# Fitting an antibody to a MerR-type helix-turn-helix protein

How can one binding surface satisfy greasy, charged and polar groups that lie close together? This site, on an HTH merR-type domain-containing protein from the Parcubacteria group, has helices that mix aliphatic side chains with glutamates, strands that bear tyrosine and arginine, and an N-terminal loop offering hydrogen bonds. A binder must cover the nonpolar parts without stranding the polar ones.

Target sequence: MGNGYVTIKSAAEILNISSETLRNWDKSGKLKARRDKKGYRIYNISELELFATKNKMRRTKSKISLIKD

Starting antibody Fv: VH: EVQLLESGGGVVQPGGSLRLSCAASGFTIGEANMNWVRQAPGRGLEWVSAITGVLGLIYYADSVKGRFTISRDNSKNTLYLQMNSLRAEDTAVYYCAKSQYGKNGPEYFTVIAYWGQGTLVTVSS VL: DIVMTQSPLSLPVTPGEPASISCRSSQSLLNEFIGNLLDWYLQKPGQSPQLLIYLASNRASGVPDRFSGSGSGTDFTLKISRVEAEDVGVYYCMQSFRTPYTFGQGTRLEIK

Predicted starting complex, target first:
Amino acid sequence: MGNGYVTIKSAAEILNISSETLRNWDKSGKLKARRDKKGYRIYNISELELFATKNKMRRTKSKISLIKD
Amino acid sequence: EVQLLESGGGVVQPGGSLRLSCAASGFTIGEANMNWVRQAPGRGLEWVSAITGVLGLIYYADSVKGRFTISRDNSKNTLYLQMNSLRAEDTAVYYCAKSQYGKNGPEYFTVIAYWGQGTLVTVSS
Amino acid sequence: DIVMTQSPLSLPVTPGEPASISCRSSQSLLNEFIGNLLDWYLQKPGQSPQLLIYLASNRASGVPDRFSGSGSGTDFTLKISRVEAEDVGVYYCMQSFRTPYTFGQGTRLEIK
Repeated sequence: MGNGYVTIKSAAEILNISSETLRNWDKSGKLKARRDKKGYRIYNISELELFATKNKMRRTKSKISLIKD
Repeated sequence: EVQLLESGGGVVQPGGSLRLSCAASGFTIGEANMNWVRQAPGRGLEWVSAITGVLGLIYYADSVKGRFTISRDNSKNTLYLQMNSLRAEDTAVYYCAKSQYGKNGPEYFTVIAYWGQGTLVTVSS
Repeated sequence: DIVMTQSPLSLPVTPGEPASISCRSSQSLLNEFIGNLLDWYLQKPGQSPQLLIYLASNRASGVPDRFSGSGSGTDFTLKISRVEAEDVGVYYCMQSFRTPYTFGQGTRLEIK
């Protein structure tokens, strides 16, 4: 959805980067997180979308390919 | 100027399929939060599905999950709704709608701000 | 799902008089960071819906200042200070706090 927040794990999956990168970006101010009532990082979904647009991060769904064995 | 033009509505039997299209102009559909919203005759509005811009996150109402598929073709600047296993209760005018980003202080949000004219889907024996 | 309840469902008004429409949600729409995720739409006869108010109280571009929204949490109100003939149609509140997005039943505003 366009409104709401996701966990750092979900944000990492969405942006296709590590949670460690997201923690570092929060600390540096590149992409700030909010904290839920338990103190865990949460990210604004609309902000993730705009961040991806500005930084030319294109995420296609998993590339469909044949399994190479 | 944002313009949205739906097409593909018609009469179909229960269990049938139909694909709706929404031709967009005035913006890049692959960077926009797009929605399908329907309105059964004499009834209110019901949100159906959404796809977010560059990240392409997809959401469905429970009533259509597993039967409807939202998609887009960025080269044609067009949004789609593939409707399978249609039921009488799917009879409605289907609107394509674009959300607009906004900001309240440091916090971003979206709001459905632009609507097409709608296309009628009738599911009848 | 969040249930949105509008009242009244039918609202006949004399031109030039004020009108007030209530919208109540089954749970709070106040996000602690974003604000009240409640929007108002007008569907004029034969037309698609159009955005009037977003985040409970902010007028969309081109919407006359006779329209105002207020409220927070679960109770919201749309007011029209002086109803004009062009205001006829069905008014919907909508929440975007949680999927699925849900609308009120609609309030039909008519000139009597």

All structures and binding effects here are computed, and none is measured by experiment. The prefixes H: and L: mark the antibody's heavy and light chains, each numbered sequentially, and residues without a prefix belong to the target. Each round is compared with the baseline, the best design so far.

## Round 1: H:T110

What does T to S at position H:110, in CDR-H3, do?

Result: The change is predicted to be neutral, and the baseline stays. Threonine makes a backbone hydrogen bond to N3 in the target's N-terminal loop. Serine keeps it and adds another bond to N3, while L:Y101 gains one to the M1 backbone. These bring no clear gain, perhaps because exposed polar groups are already well served by water.

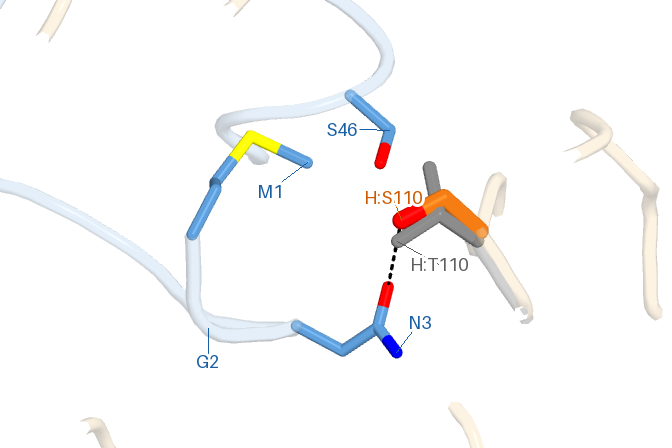
T to S at position H:110 near M1, G2, N3 and S46, with the old side chain gray, the new one orange and target residues blue. In every panel, a dashed line is a polar contact in that particular model; the text goes by what most predictions agree on, which may be fewer bonds.

## Round 2: H:Y101

How does Y to E at position H:101, in CDR-H3, fare?

Result: The variant is predicted to bind worse and is dropped. Tyrosine lies against the helical residues S46, E49 and L50, whereas the glutamate variant cannot be placed reliably. Losing the broad ring and bringing a negative charge near E49 could both contribute.

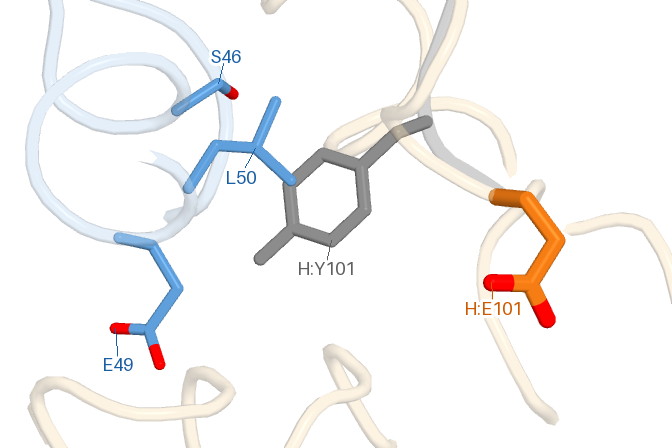
Y to E at position H:101 near S46, E49 and L50, with the variant laid onto the earlier pose.

## Round 3: H:T110

What about T to Q at position H:110?

Result: The modelled interaction is about as strong as before, so threonine remains. The backbone bond to N3 persists, L:S96 gains a backbone-to-backbone bond with N3, and L:Y101 meets G2. Since T, S and Q perform alike, the side chain here seems to matter little among these polar options.

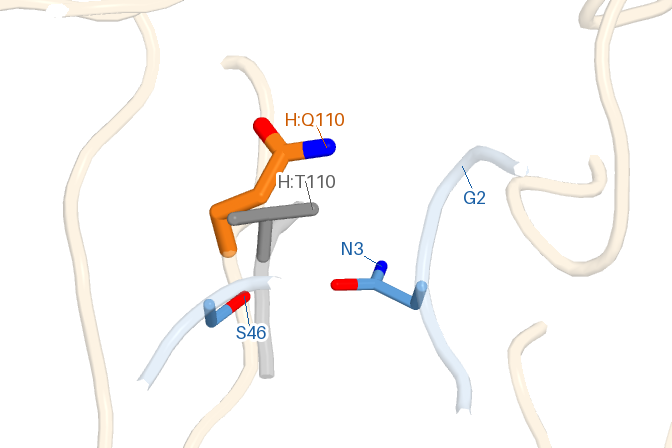
T to Q at position H:110 near G2, N3 and S46.

## Round 4: H:L55

What follows from L to N at position H:55, in CDR-H2?

Result: The modelled interaction gets far weaker, and leucine stays. Leucine nestles among I14, L15, L48, E49 and A52 and makes a backbone hydrogen bond to E49. With asparagine, no dependable pose emerges. Its amide is similar in size but probably too polar for this largely hydrophobic patch.

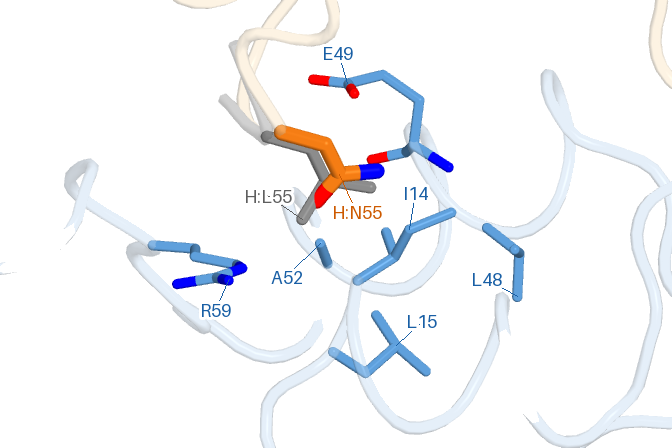
L to N at position H:55 near I14, L15, L48, E49, A52 and R59, with the variant laid onto the earlier pose.

## Round 5: H:L55

And L to G at position H:55?

Result: This is predicted to be strongly deleterious and is not kept. The binding geometry again becomes uncertain. Glycine could in principle make the backbone bond to E49, but has no side chain to cover the patch. Together with asparagine, it suggests that nonpolar bulk is what counts here.

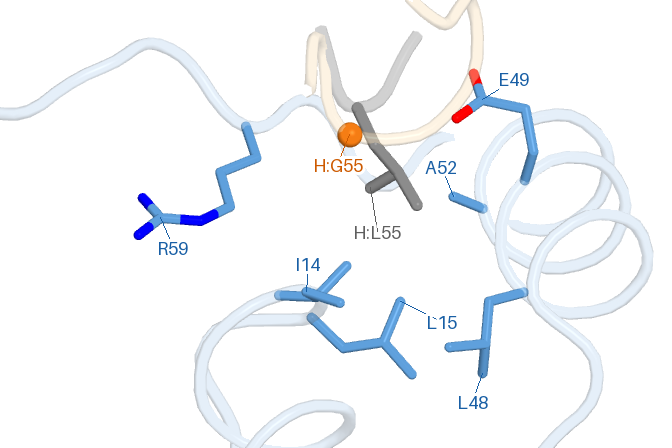
L to G at position H:55 near I14, L15, L48, E49, A52 and R59, with the variant laid onto the earlier pose.

## Round 6: H:Y59

What is the effect of Y to F at position H:59, in CDR-H2?

Result: The two designs are about level by the score, so tyrosine stays. Either ring rests on M1, suggesting that the hydroxyl is dispensable. The light-chain contacts with N3 and G2 from round 3 reappear, again without clear benefit.

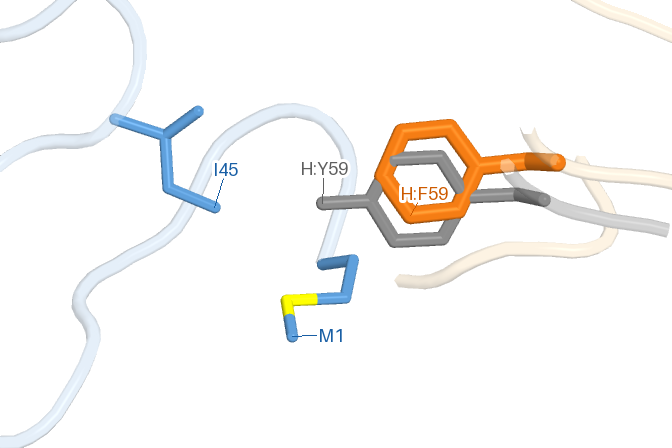
Y to F at position H:59 near M1 and I45.

## Round 7: L:F33

How does F to L at position L:33, in CDR-L1, turn out?

Result: Predicted binding is essentially unchanged, and the baseline holds. Phenylalanine covers the strand residues Y5, R34 and I42, while leucine reaches only Y5 and R34. Elsewhere, L:E32 gains a salt bridge with K37, L:I34 touches N3, and L:S96 bonds to the N3 backbone. These gains may offset the loss, or the I42 contact may be minor.

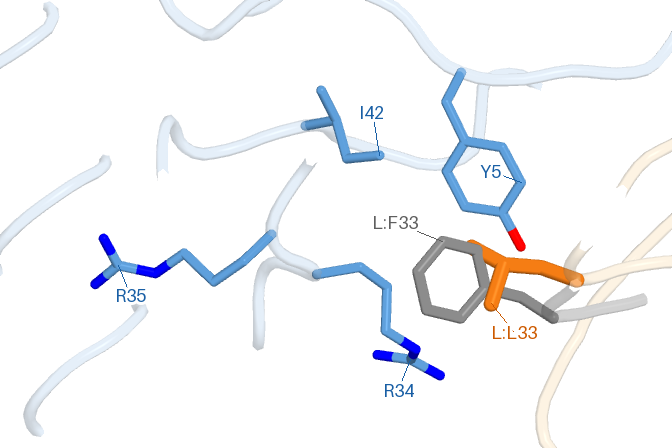
F to L at position L:33 near Y5, R34, R35 and I42.

## Round 8: H:G53

What comes of G to Y at position H:53, in CDR-H2?

Result: The change is predicted to destabilize the complex, so glycine remains. Glycine makes a backbone hydrogen bond to E49, and the tyrosine variant has no trustworthy pose. A large ring may crowd the helix or distort a turn that relies on glycine's flexibility.

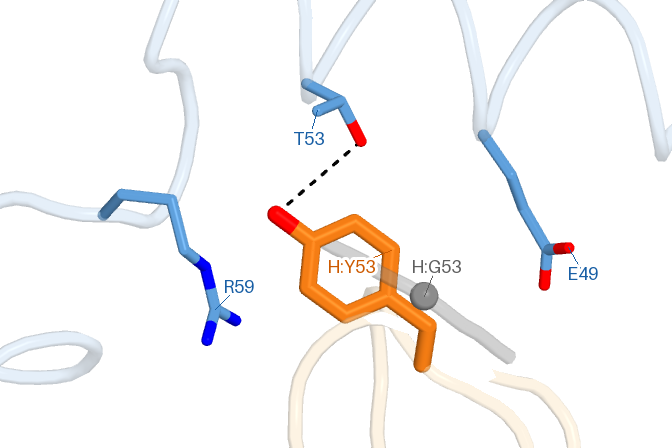
G to Y at position H:53 near E49, T53 and R59.

## Round 9: H:F109

What does F to T at position H:109, in CDR-H3, bring?

Result: The variant is inferior by the score and is set aside. Phenylalanine only grazes N3 and S46, yet with threonine the pose is uncertain. Such light contact does not explain the loss, so the ring may instead support the antibody's own loop.

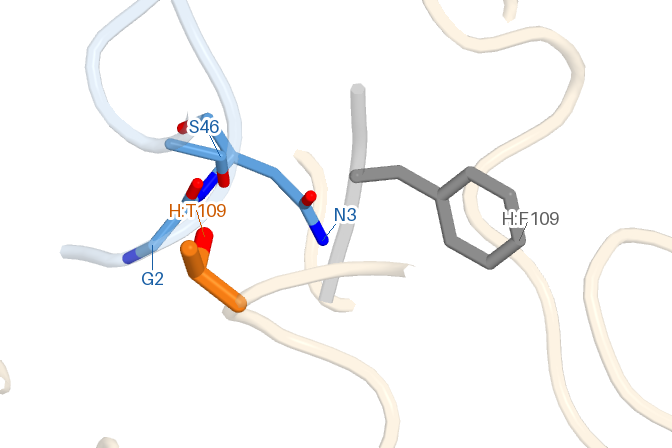
F to T at position H:109 near G2, N3 and S46, with the variant laid onto the earlier pose.

## Round 10: L:T99

What happens with T to I at position L:99, in CDR-L3?

Result: This is predicted to be neutral and is not adopted. Both branched side chains lean on M1, and H:L55 picks up a contact with R59. Extra hydrophobicity seems to earn little beside the end of the target chain, which may be mobile.

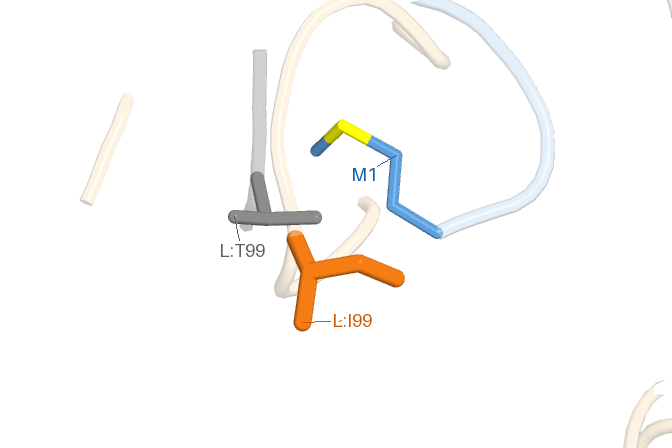
T to I at position L:99 near M1.

## Round 11: H:Y108

How does Y to K at position H:108, in CDR-H3, compare?

Result: The variant is predicted to bind about equally well, so tyrosine stays. Tyrosine makes a backbone bond to N44 and lies against S46, E47 and L50. Lysine keeps the N44, S46 and L50 contacts and forms a salt bridge with E47. Meanwhile L:S96, L:T99 and L:Y101 gain contacts with N3, M1 and G2, respectively. The long lysine chain appears to stand in for the ring, and its ion pair may only repay the cost of shedding water.

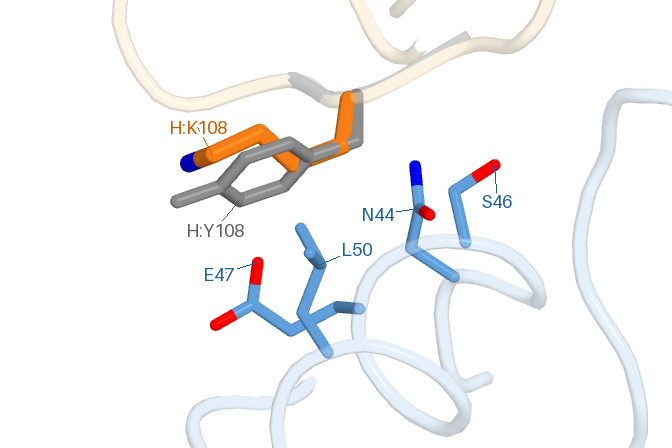
Y to K at position H:108 near N44, S46, E47 and L50.

## Round 12: H:F109

What about F to L at position H:109?

Result: The modelled interaction gets weaker, and phenylalanine is retained. Its faint contact with N3 and S46 gives way to an unreliable pose, as with threonine. Leucine is nonpolar, so hydrophobicity alone seems insufficient, and the ring's size or flat shape probably matters.

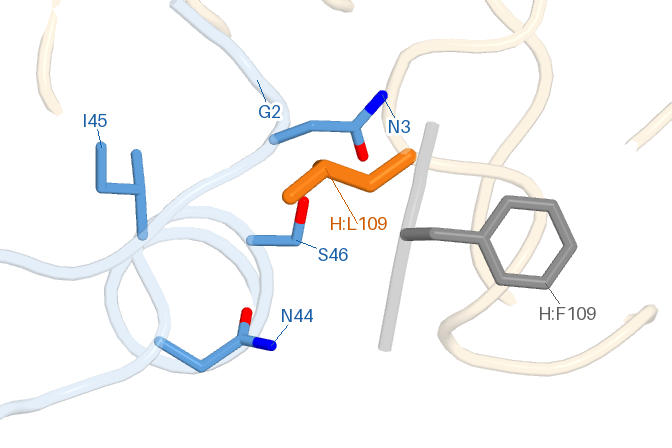
F to L at position H:109 near G2, N3, N44, I45 and S46, with the variant laid onto the earlier pose.

## Round 13: H:P106

What follows from P to D at position H:106, in CDR-H3?

Result: The predicted stability of the complex hardly moves, and proline stays. Both residues merely brush R34. Aspartate forms no salt bridge with it, suggesting that an opposite charge nearby achieves little without suitable geometry.

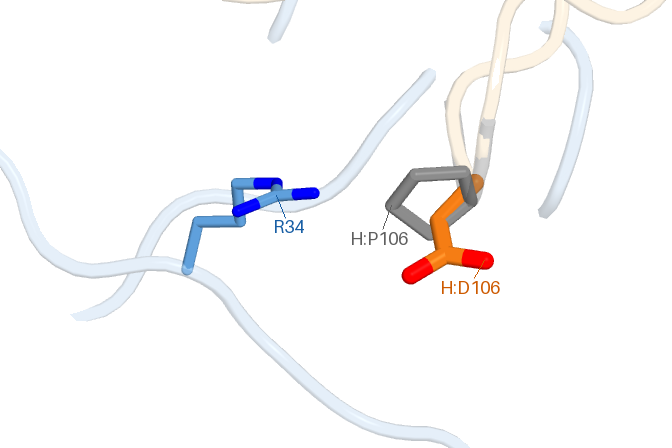
P to D at position H:106 near R34.

## Round 14: H:E107

What does E to D at position H:107, in CDR-H3, do?

Result: The variant is predicted to bind better and becomes the baseline. Both acids hydrogen-bond to Y5 and form a salt bridge with R34. Aspartate is one methylene shorter and may hold that arrangement with less flexibility to give up. L:S96 also gains a backbone bond to N3, but similar bonds appear in neutral rounds, so the contacts alone do not settle the cause.

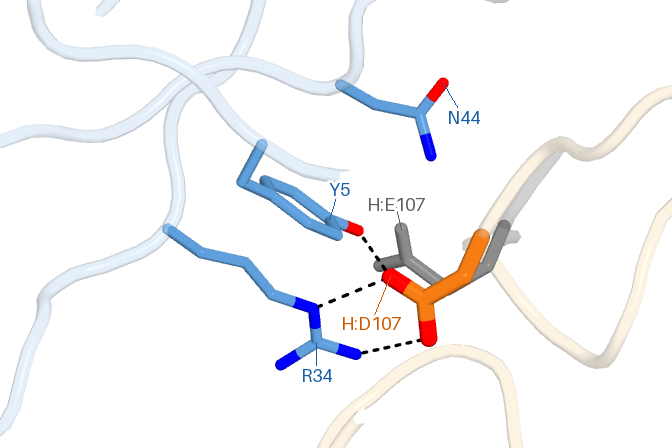
E to D at position H:107 near Y5, R34 and N44.

## Round 15: H:G102

With H:D107 in place, how does G to L at position H:102, in CDR-H3, fare?

Result: The modelled interaction gets far stronger, and this change joins H:D107 in the baseline. Neither residue makes steady contact with the target, though H:F109 now settles against N3. The effect is presumably indirect: leucine may restrict the loop's motion or pack within the antibody, favoring the bound shape.

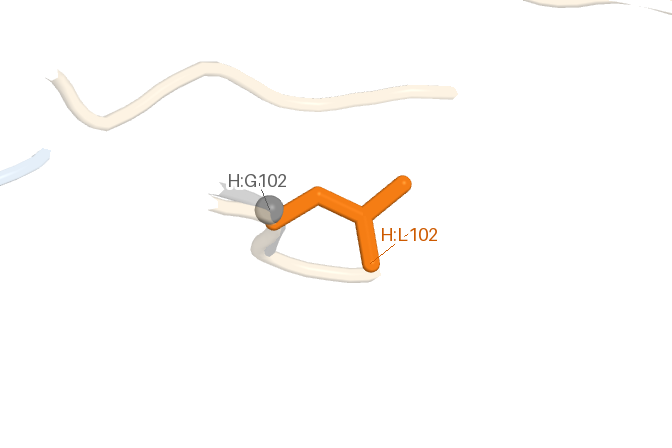
G to L at position H:102, with no target residue close enough to be drawn.

## Round 16: H:L55

What comes of L to R at position H:55?

Result: The variant is predicted to bind far worse and is discarded. Baseline leucine contacts I14, L15, L48, E49, A52 and R59. With arginine, the antibody adopts a different pose, where the new side chain forms a salt bridge with E47 instead. That ion pair apparently cannot replace the hydrophobic packing, consistent with the N and G variants.

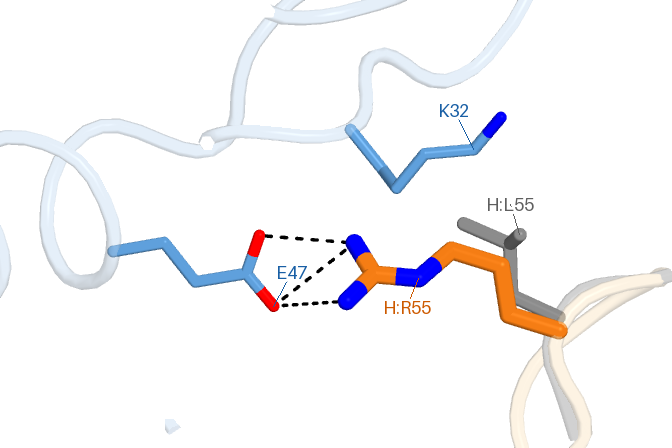
L to R at position H:55 near K32 and E47, with the old binder laid onto the new pose.

## Round 17: H:T52

What is the effect of T to D at position H:52, in CDR-H2?

Result: The change is predicted to be deleterious, so threonine stays. Threonine rests against E49 and hydrogen-bonds to it. The aspartate variant binds in another pose, where that residue only skims Y5. Replacing a hydroxyl donor with a carboxylate probably turns attraction to E49 into repulsion.

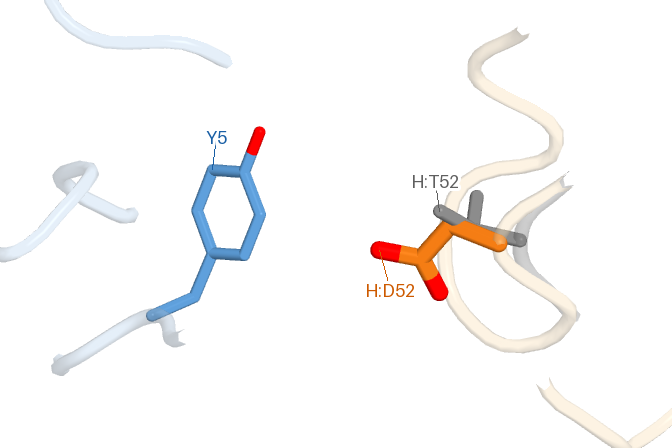
T to D at position H:52 near Y5, with the old binder laid onto the new pose.

## What does this target want from a binder?

The best design is that of round 15, carrying E to D at position H:107 and G to L at position H:102. It is predicted to bind far better than the start, with a confidently modelled interface.

Final antibody Fv: VH: EVQLLESGGGVVQPGGSLRLSCAASGFTIGEANMNWVRQAPGRGLEWVSAITGVLGLIYYADSVKGRFTISRDNSKNTLYLQMNSLRAEDTAVYYCAKSQYLKNGPDYFTVIAYWGQGTLVTVSS VL: DIVMTQSPLSLPVTPGEPASISCRSSQSLLNEFIGNLLDWYLQKPGQSPQLLIYLASNRASGVPDRFSGSGSGTDFTLKISRVEAEDVGVYYCMQSFRTPYTFGQGTRLEIK

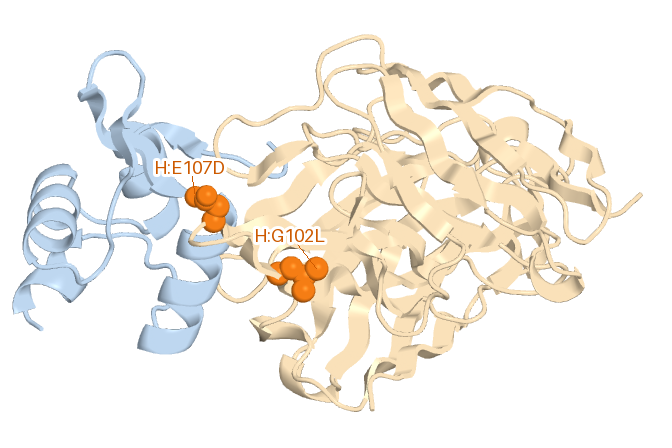
The whole final complex, with the target pale blue, the binder pale orange and the side chains that differ from the start as orange spheres.

On the helices, the predictions favor leucine at H:55 for the patch around I14, L15, L48 and A52. They also favor a hydroxyl at H:52 and glycine at H:53, both bonding to E49, with the H:Y101 ring lying along S46, E49 and L50. On the strands, they prefer the shorter acid at H:107 for Y5 and R34. Within CDR-H3, they favor leucine over glycine at H:102 and phenylalanine at H:109, probably for loop shape.

There is more latitude at H:59, H:106, H:108, H:110, L:33 and L:99, where the changes tried are predicted to be neutral despite some added hydrogen bonds and salt bridges. The predictions argue against acids facing E49, a bulky ring at H:53, smaller side chains at H:109 and, above all, a polar, charged or absent side chain at H:55.